The target was a tail assembly chaperone from Demosthenesvirus, possibly one domain of it, with this sequence: MPAKDPSRDGLLAKYFVSRIDGKPMGWCFVLEESDPATPSALHAYATAVKDTHPELARDLFIASMKLRTKNVEQAKETSDNDNRV
The binder was a nanobody of 120 residues, numbered sequentially along the chain, which began as: QVQLQESGGGLVQAGGSLRLSCAASGSIDRLLSTDWDRQAPGKQRELVATILSSGITIYADSVKGRFTISRDNAKNTVYLQMNSLKPEDTAVYYCNAYYLDRRNDINEYWGQGTQVTVSS

Modelled complex:
């Protein structure tokens, strides 16, 4: 599988993805924790499915908040070292 | 760390109303969500309603338009207003909450449950 440069390329084939149930896959897109856009993407998807899939929506909202909280705390820990008395 | 105390359950006639309360105490500063779940005899526990720390609310289809979840931040209390109650709403109602610990892991806390019985 050839490596691509995400800074120059659009959609990339970075993953082997299959369904656990063995059904054929349609198009998919993988979101990772390290992607700073992931919390916003999870929030938007949770909003879209809130009325039809309430348990999935709840889980995705929680995941989005967890990822945002982690990012804020990492930034705060760096800043707090400079400001502690 | 966190303690949850439900109240407000009881016996009510079909078509009636009840308001459940879930009071939180302890270290509540990294709250993500508070849920009401219910479990009827012989059935699996099911999500009834969620209120997220952001204020977003989520409802199970079976209770939409009849139940309302809300939060009073001054009292650290989440409410479930249950209107137009039906016999199939009979269950033990549990308050639960999700918090982040210091390692950014999710921890879940439960109350003891409060019985709601709806007679025809």
């Amino acid at each position: 599988m050839p490596a691509k440069d995400p800074s120059r390329d659009g959609l990339l084939a970075k993953y082997f993805v299959s369904r656990i149930d063995g059904k054929p896959m349609g198009w998919c897109f993988v979101l990772e924790e390290s992607d700073p856009a992931t919390p916003s993407a999870l929030h938007a998807y949770a909003t879209a499915v809130k009325d039809t899939h309430p348990e999935l929506a709840r889980d995705l909202f929680i995941a989005s908040m967890k990822l945002r909280t982690k990012n804020v705390e990492q930034a705060k820990e760096t800043s707090d070292n400079d400001n502690r008395v | 760390q966190v303690q949850l105390q439900e109240s407000g359950g009881g016996l009510v006639q079909a078509g009636g109303s009840l308001r459940l309360s879930c009071a939180a105490s302890g270290s509540i500063d990294r709250l993500l969500s508070t849920d009401w779940d219910r479990q009827a005899p012989g059935k699996q526990r099911e999500l009834v309603a969620t209120i997220l720390s952001s204020g977003i609310t989520i409802y199970a289809d079976s209770v939409k338009g009849r139940f309302t979840i809300s939060r009073d931040n001054a009292k650290n209390t989440v409410y479930l207003q249950m209107n137009s109650l039906k016999p199939e709403d009979t269950a033990v109602y549990y308050c639960n909450a999700y918090y982040l610990d210091r390692r950014n892991d999710i921890n879940e806390y439960w109350g003891q449950g409060t019985q709601v019985t709806v007679s025809s």

The structures and the binding outcomes described here were all computed by a structure prediction model, not measured, and real binding may differ.

The site lay on helices of the target. Its middle was largely greasy, with P54, A57, F61, I62 and M65, and charged residues surrounded it: K50, D51, E55, R58, K66, K70 and E73. In the starting model, the nanobody met the greasy part mainly with CDR2, where L52 lay against F61 and M65, I56 against F61, and I58 against K50, P54, A57, R58 and F61. Salt bridges ran from the binder's R30 to the target's E73, from D35 to R58, and from K64 to D51. In CDR3, L100 touched K66 and T69, N104 touched K70, and I106 touched K66.

The first mutant carried R30Y, in CDR1. Against the working design, R30Y likely lost on binding, by a plain margin. R30 had formed a salt bridge with the target's E73. Tyrosine carries no positive charge to replace it, which may account for the loss. The model did not place the mutant dependably, so Y30's own contacts are unknown. R30 stayed.

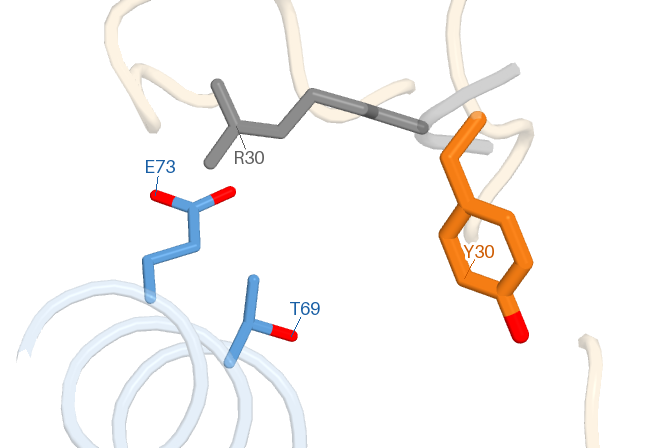
R30Y in CDR1, laid onto the earlier design's pose, with the old side chain in gray, the new one in orange and the target's T69 and E73 in blue. These views use one predicted model apiece and draw its polar contacts as dashes; the text goes by what most predictions agree on, which may be fewer bonds.

The next mutant changed the centre of CDR2 with L52Y. When L52Y was put into the binder, predicted affinity for the target fell by a large amount. L52 had rested on F61 and M65, two nonpolar target residues. Tyrosine is larger and brings a polar hydroxyl, and that may have suited the space poorly. Here too the mutant's pose was unreliable, and the working design kept L52.

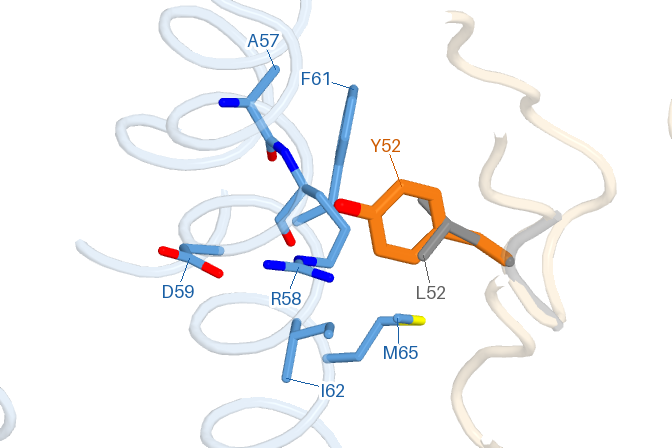
L52Y, laid onto the earlier design's pose, with the target's A57, R58, D59, F61, I62 and M65.

Two substitutions followed together: Y59I in CDR2 and N104Y in CDR3. Curator note: with Y59I and N104Y in place, the binder plausibly bound the target better, by the model's estimate. Y59 had only grazed P54, and I59 made no steady contact. At 104, asparagine had touched K70 alone, whereas Y104 lay against K70 and E73 while its backbone hydrogen-bonded to K66. K64 lost a hydrogen bond to the backbone of D51. The broader tyrosine probably helped, though the pair was never separated. Both substitutions entered the working design.

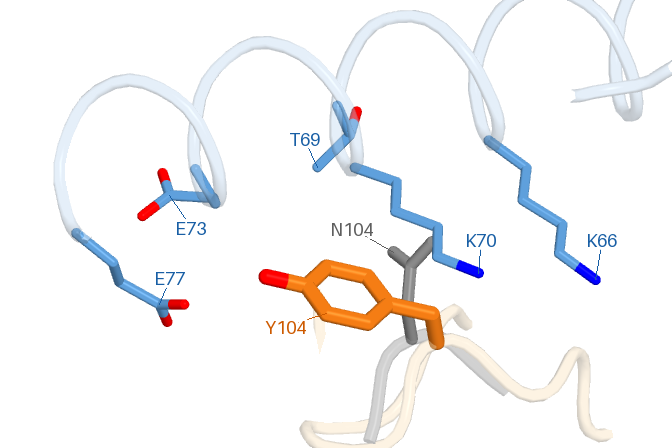
N104Y in CDR3, with the target's K66, T69, K70, E73 and E77.

A four-part mutant combined L52F, S53D and I56G in CDR2 with Y104R in CDR3. The L52F, S53D, I56G, Y104R variant's affinity probably sank far below that of the working design. L52 and I56 had both contacted F61, S53 had made slight contact with M65, and Y104 had covered K70 and E73. Glycine has no side chain with which to replace isoleucine's contact, one plausible contributor among four. No dependable pose emerged, so the blame cannot be divided, and none of the four was kept.

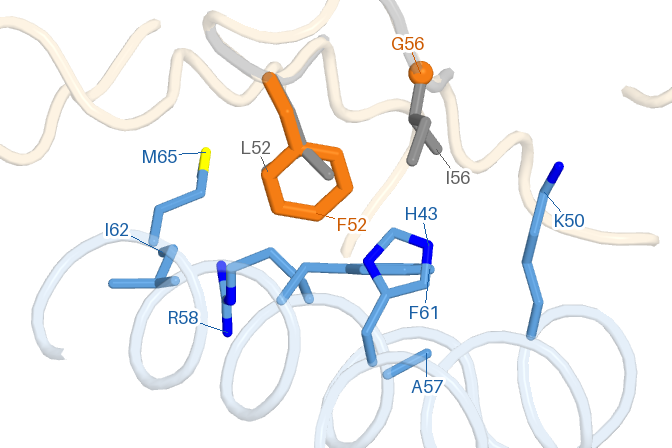
L52F and I56G, laid onto the earlier design's pose, with the target's H43, K50, A57, R58, F61, I62 and M65.

D35S in CDR1 was then paired with L52W in CDR2. With D35S and L52W present, the binder's hold on the target was predicted to loosen greatly. D35 had formed a salt bridge with the target's R58, and uncharged serine cannot form one. L52 had sat on F61 and M65, where tryptophan is much bulkier. Either change could have done the harm, and the model offered no trustworthy new contacts. The working design was unchanged.

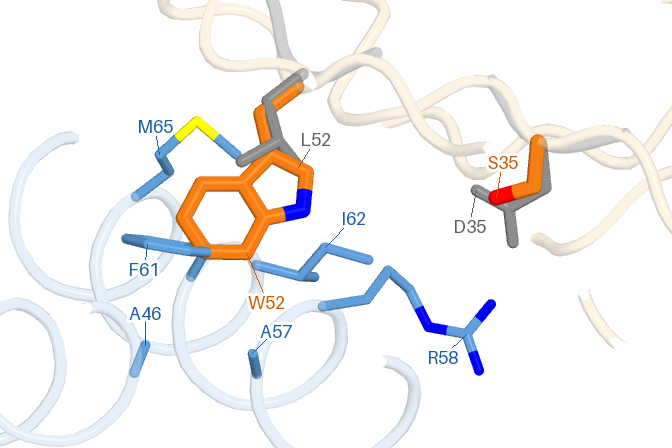
L52W and D35S, laid onto the earlier design's pose, with the target's A46, A57, R58, F61, I62 and M65.

Another CDR2 pair was S53V with I58M. S53V and I58M together were predicted to render the binder much less potent at binding the target than the working design. S53 had touched M65 only lightly, but I58 had reached K50, P54, A57, R58 and F61. Methionine is also nonpolar, so loss of greasy character is not an obvious cause; its longer, more flexible chain may have fitted less well. With the pose uncertain, that remains a guess, and both original residues stayed.

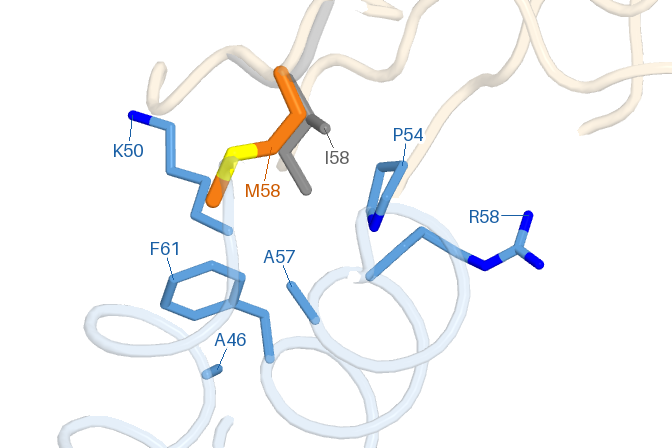
I58M, laid onto the earlier design's pose, with the target's A46, K50, P54, A57, R58 and F61.

R30K came next, together with L52Y. Against the working design, R30K with L52Y likely lost on binding, and heavily. R30 now lay against the target's T69, and L52 still covered F61 and M65. Lysine keeps arginine's positive charge, so charge loss cannot be the reason. L52Y had already been predicted to do great harm alone, in the earlier background, and may have dominated here. The mutant could not be placed reliably, so R30K itself was left unjudged, and neither change was adopted.

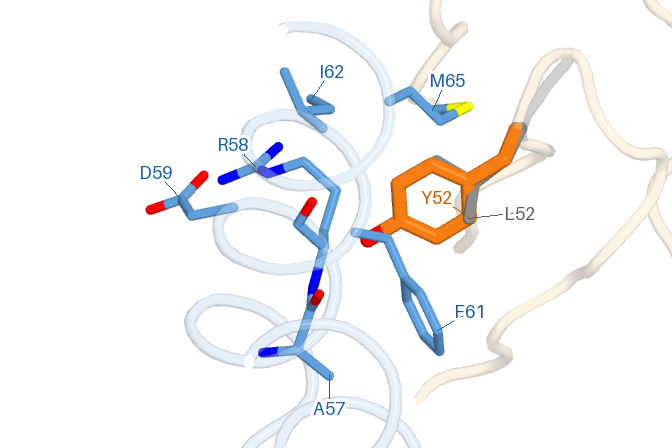
L52Y, from the mutant that also carried R30K, laid onto the earlier design's pose, with the target's A57, R58, D59, F61, I62 and M65.

A single substitution, S54D, tested the CDR2 loop. When S54D was put into the binder, predicted affinity for the target fell sharply. S54 had made only a glancing contact with M65, so little direct contact was at stake. Aspartate brings a negative charge close to that nonpolar residue, which may be unfavourable. The model gave no firm pose to show what D54 did instead. S54 was retained.

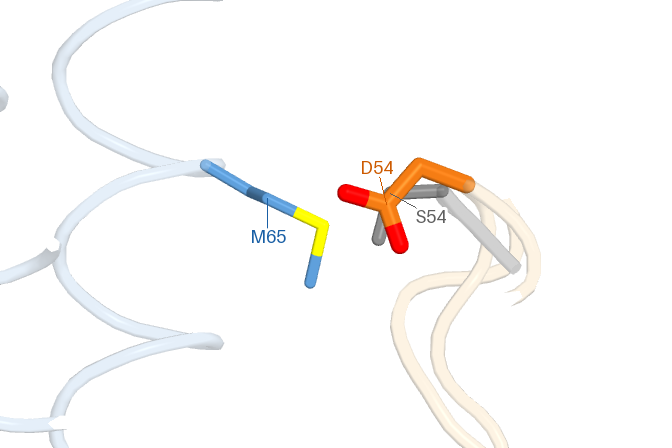
S54D, laid onto the earlier design's pose, with the target's M65.

The next mutant joined S33E and D35E in CDR1, L52V in CDR2 and Y104K in CDR3. Curator note: with S33E, D35E, L52V and Y104K in place, the binder plausibly bound the target far worse, as modelled. S33 had touched I62, D35 had paired with R58, L52 had covered F61 and M65, and Y104 had met K66, K70 and E73. Lysine at 104 would bring positive charge towards K66 and K70, a possible source of repulsion. The four effects could not be separated without a reliable pose, and all four were dropped.

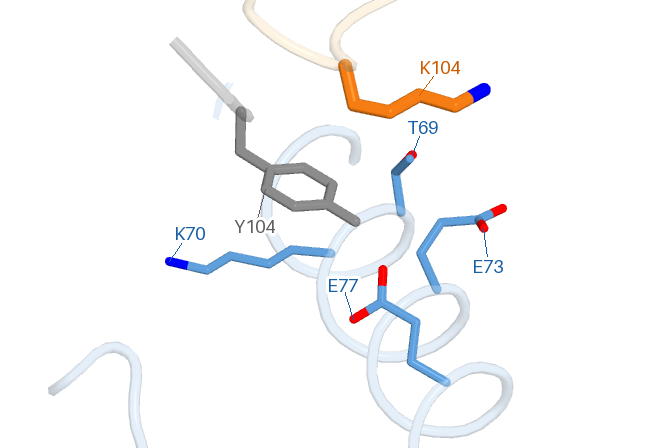
Y104K, laid onto the earlier design's pose, with the target's T69, K70, E73 and E77.

L32S, S53D, I58Y and Y104H were also tried together. The L32S, S53D, I58Y, Y104H variant's affinity probably sank far below that of the working design. L32 had lain on M65, S53 had brushed the same residue, I58 had spanned K50, P54, A57, R58 and F61, and Y104 had covered K70 and E73. Serine is smaller and more polar than leucine, so contact with M65 may have weakened. The pose was not dependable, the main culprit stayed hidden, and the working design did not change.

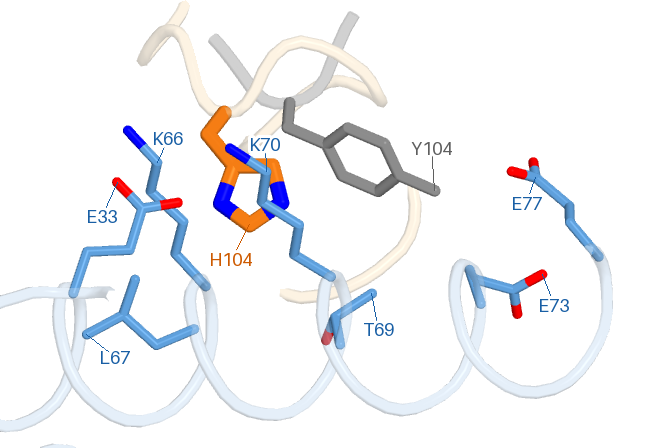
Y104H, laid onto the earlier design's pose, with the target's E33, K66, L67, T69, K70, E73 and E77.

S33A changed one small CDR1 residue for another. With S33A present, the binder's hold on the target was predicted to tighten, by a plain margin. Both S33 and A33 rested on I62, but alanine drops the hydroxyl, which probably suits a nonpolar neighbour. Elsewhere, Y98 gained a hydrogen bond to R58, and I106 now touched I62. As the only substitution, S33A could be credited with the predicted gain, and it joined the working design.

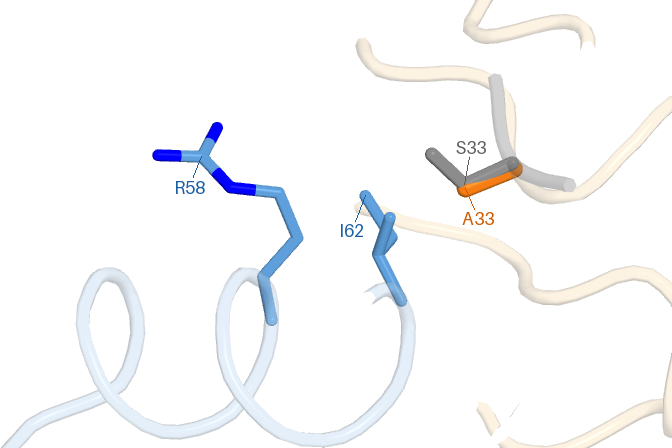
S33A in CDR1, with the target's R58 and I62.

Then L52F was combined with Y104N. L52F and Y104N together were predicted to render the binder much less potent at binding the target. This time the pose was clear. F52 kept F61 and M65 and added R58, so its contacts alone do not explain the drop. N104 hydrogen-bonded to E73 but gave up the tyrosine's contacts with T69 and K70, and R30 lost a hydrogen bond to T69. The smaller asparagine may have covered too little, though the pair was not separated. The working design kept L52 and Y104.

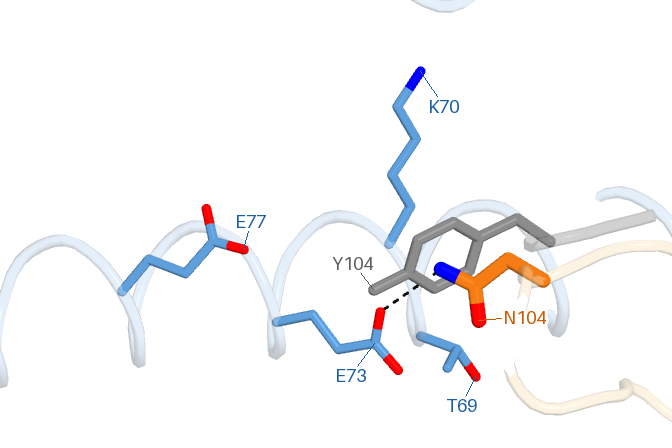
Y104N, from the mutant that also carried L52F, with the target's T69, K70, E73 and E77.

Four positions then changed together: T50L, L52I, L100T and I106N. Against the working design, T50L, L52I, L100T and I106N likely lost on binding, by a plain margin. L50 stayed on R58, and I52 stayed on F61 and M65. T100 kept T69 but lost K66, while N106 lost I62 and kept only a trace of K66. A33 also lost I62, although L32, D37 and L47 gained contacts. Polar asparagine is a poor match for I62, which may be part of the reason. None of the four was carried forward.

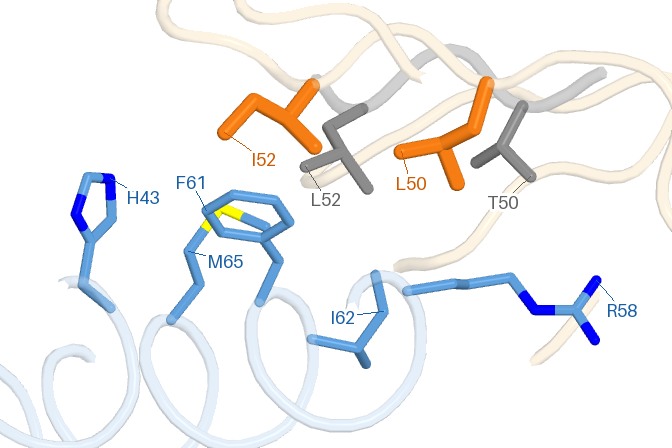
L52I and T50L, with the target's H43, R58, F61, I62 and M65.

L52Y returned, now alongside I58L. When L52Y and I58L were put into the binder, predicted affinity for the target fell by a large amount. L52 had covered F61 and M65, and I58 had touched K50, P54, A57, R58 and F61. Leucine is as greasy as isoleucine, so the larger, more polar tyrosine is the likelier offender, in keeping with its earlier result alone. The pose was again unreliable, and both residues were left as they had been.

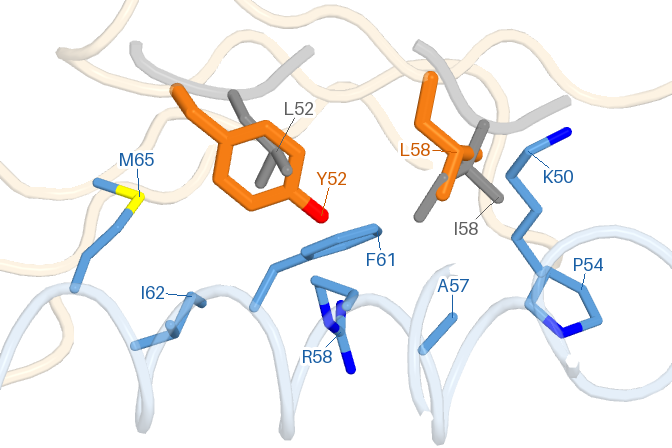
I58L and L52Y, with the target's K50, P54, A57, R58, F61, I62 and M65.

I56Y was tested by itself. Curator note: with I56Y in place, the binder plausibly bound the target worse, a plain computed loss. I56 had touched F61, and Y56 kept that contact and added K50. Yet T57 lost its backbone hydrogen bond to K50, and I58 lost its contact with K50. D35 and Y104 gained contacts with R58 and E73, evidently without making up the difference. The bulkier ring may have disturbed its neighbours at K50. I56 stayed.

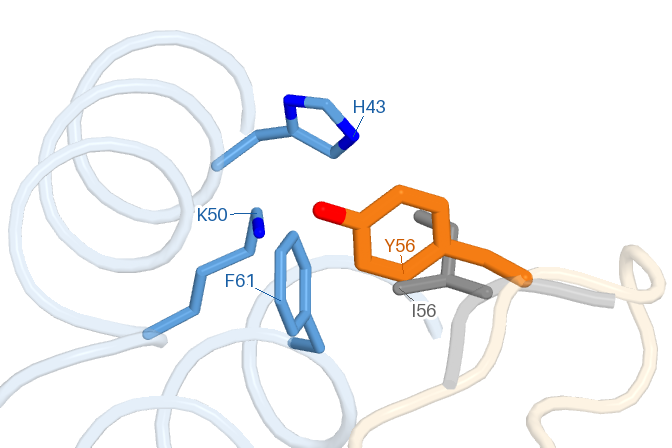
I56Y, with the target's H43, K50 and F61.

D35F, I56L, I58K and L100M made up the next mutant. The D35F, I56L, I58K, L100M variant's affinity probably sank far below that of the working design. D35 had paired with R58, I56 had touched F61, I58 had spanned the patch from K50 to F61, and L100 had met K66 and T69. Phenylalanine cannot keep the salt bridge, and lysine puts a charge where a greasy residue had been, so either may have contributed. The model could not place the mutant firmly, and nothing was adopted.

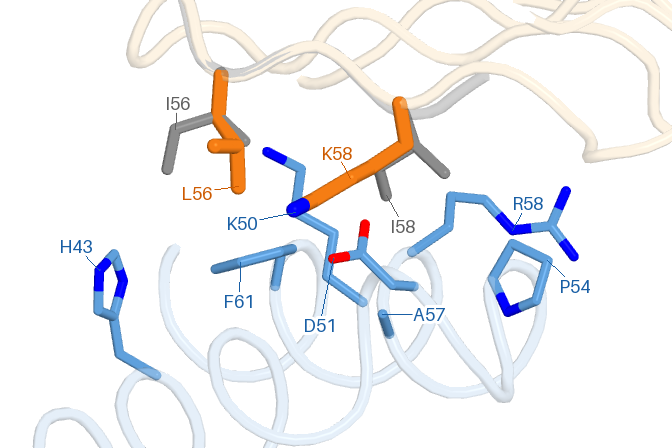
I58K and I56L, laid onto the earlier design's pose, with the target's H43, K50, D51, P54, A57, R58 and F61.

The last mutant combined S53A and I59Y in CDR2 with R102P and E108Q in CDR3. With S53A, I59Y, R102P and E108Q present, the binder's hold on the target was predicted to tighten, by a plain margin. A53 lost a slight contact with M65, Y59 regained a light one with P54, and neither P102 nor Q108 touched the target steadily. Y104 gained a hydrogen bond to E73, while R30 lost one to T69. These small shifts do not clearly explain the gain, and no single substitution can claim it. All four were carried forward.

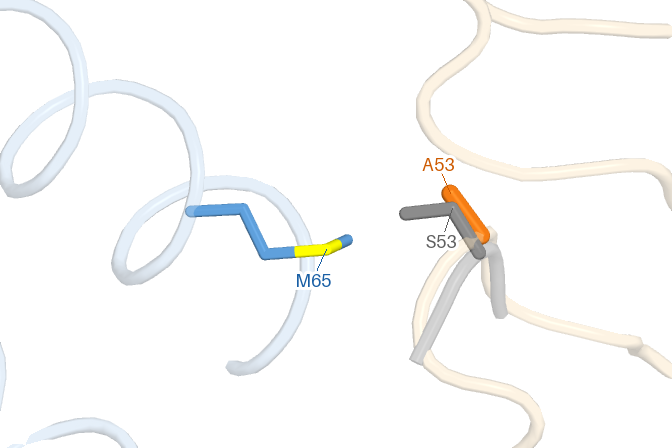
S53A in CDR2, with the target's M65.

That mutant was the best design overall, and its predicted affinity was far above that of the starting nanobody. It differed from the start by S33A, S53A, R102P, N104Y and E108Q, with Y59 back in place. Its full sequence was: QVQLQESGGGLVQAGGSLRLSCAASGSIDRLLATDWDRQAPGKQRELVATILASGITIYADSVKGRFTISRDNAKNTVYLQMNSLKPEDTAVYYCNAYYLDPRYDINQYWGQGTQVTVSS

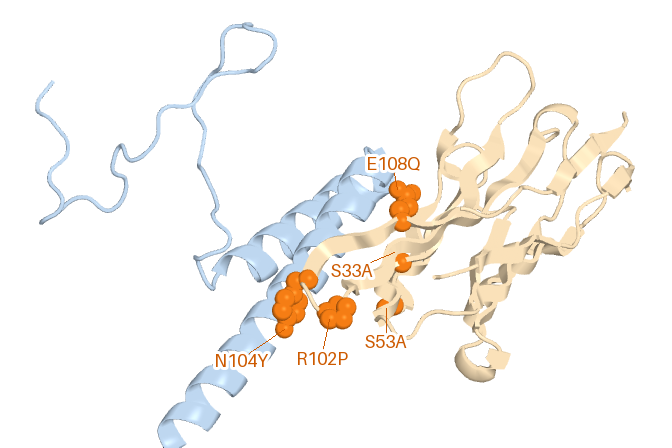
The whole final complex, with the target in pale blue, the binder in pale orange, and the side chains that differ from the start as orange spheres.

For this target, the predictions favored a greasy CDR2 set against the helices. Leucine at 52, over F61 and M65, was the best residue tried there: tyrosine did great harm alone, and phenylalanine, tryptophan, valine and isoleucine appeared only in mutants that lost. Isoleucine at 56 was favored over tyrosine, and isoleucine at 58 was never improved upon, although its replacements always came with other changes. At 33, a small nonpolar alanine beside I62 was favored over serine.

Charge was best placed opposite its partner. Arginine at 30 suited E73 better than tyrosine did, while lysine there remains unresolved. Aspartate at 35 faced R58, and every mutant that replaced it lost, though never through that change alone. At 104, tyrosine came in with a gain, and arginine, lysine, histidine and asparagine each came in mutants that lost. Leucine at 100 and isoleucine at 106 also seem worth keeping, on weaker evidence.

The clearest things to avoid were tyrosine at 52 or 56, loss of the positive charge at 30, and aspartate at 54. Positions 53, 59, 102 and 108 touched the target little or not at all, so the benefit that came with their final residues is best treated as a shared, unexplained prediction.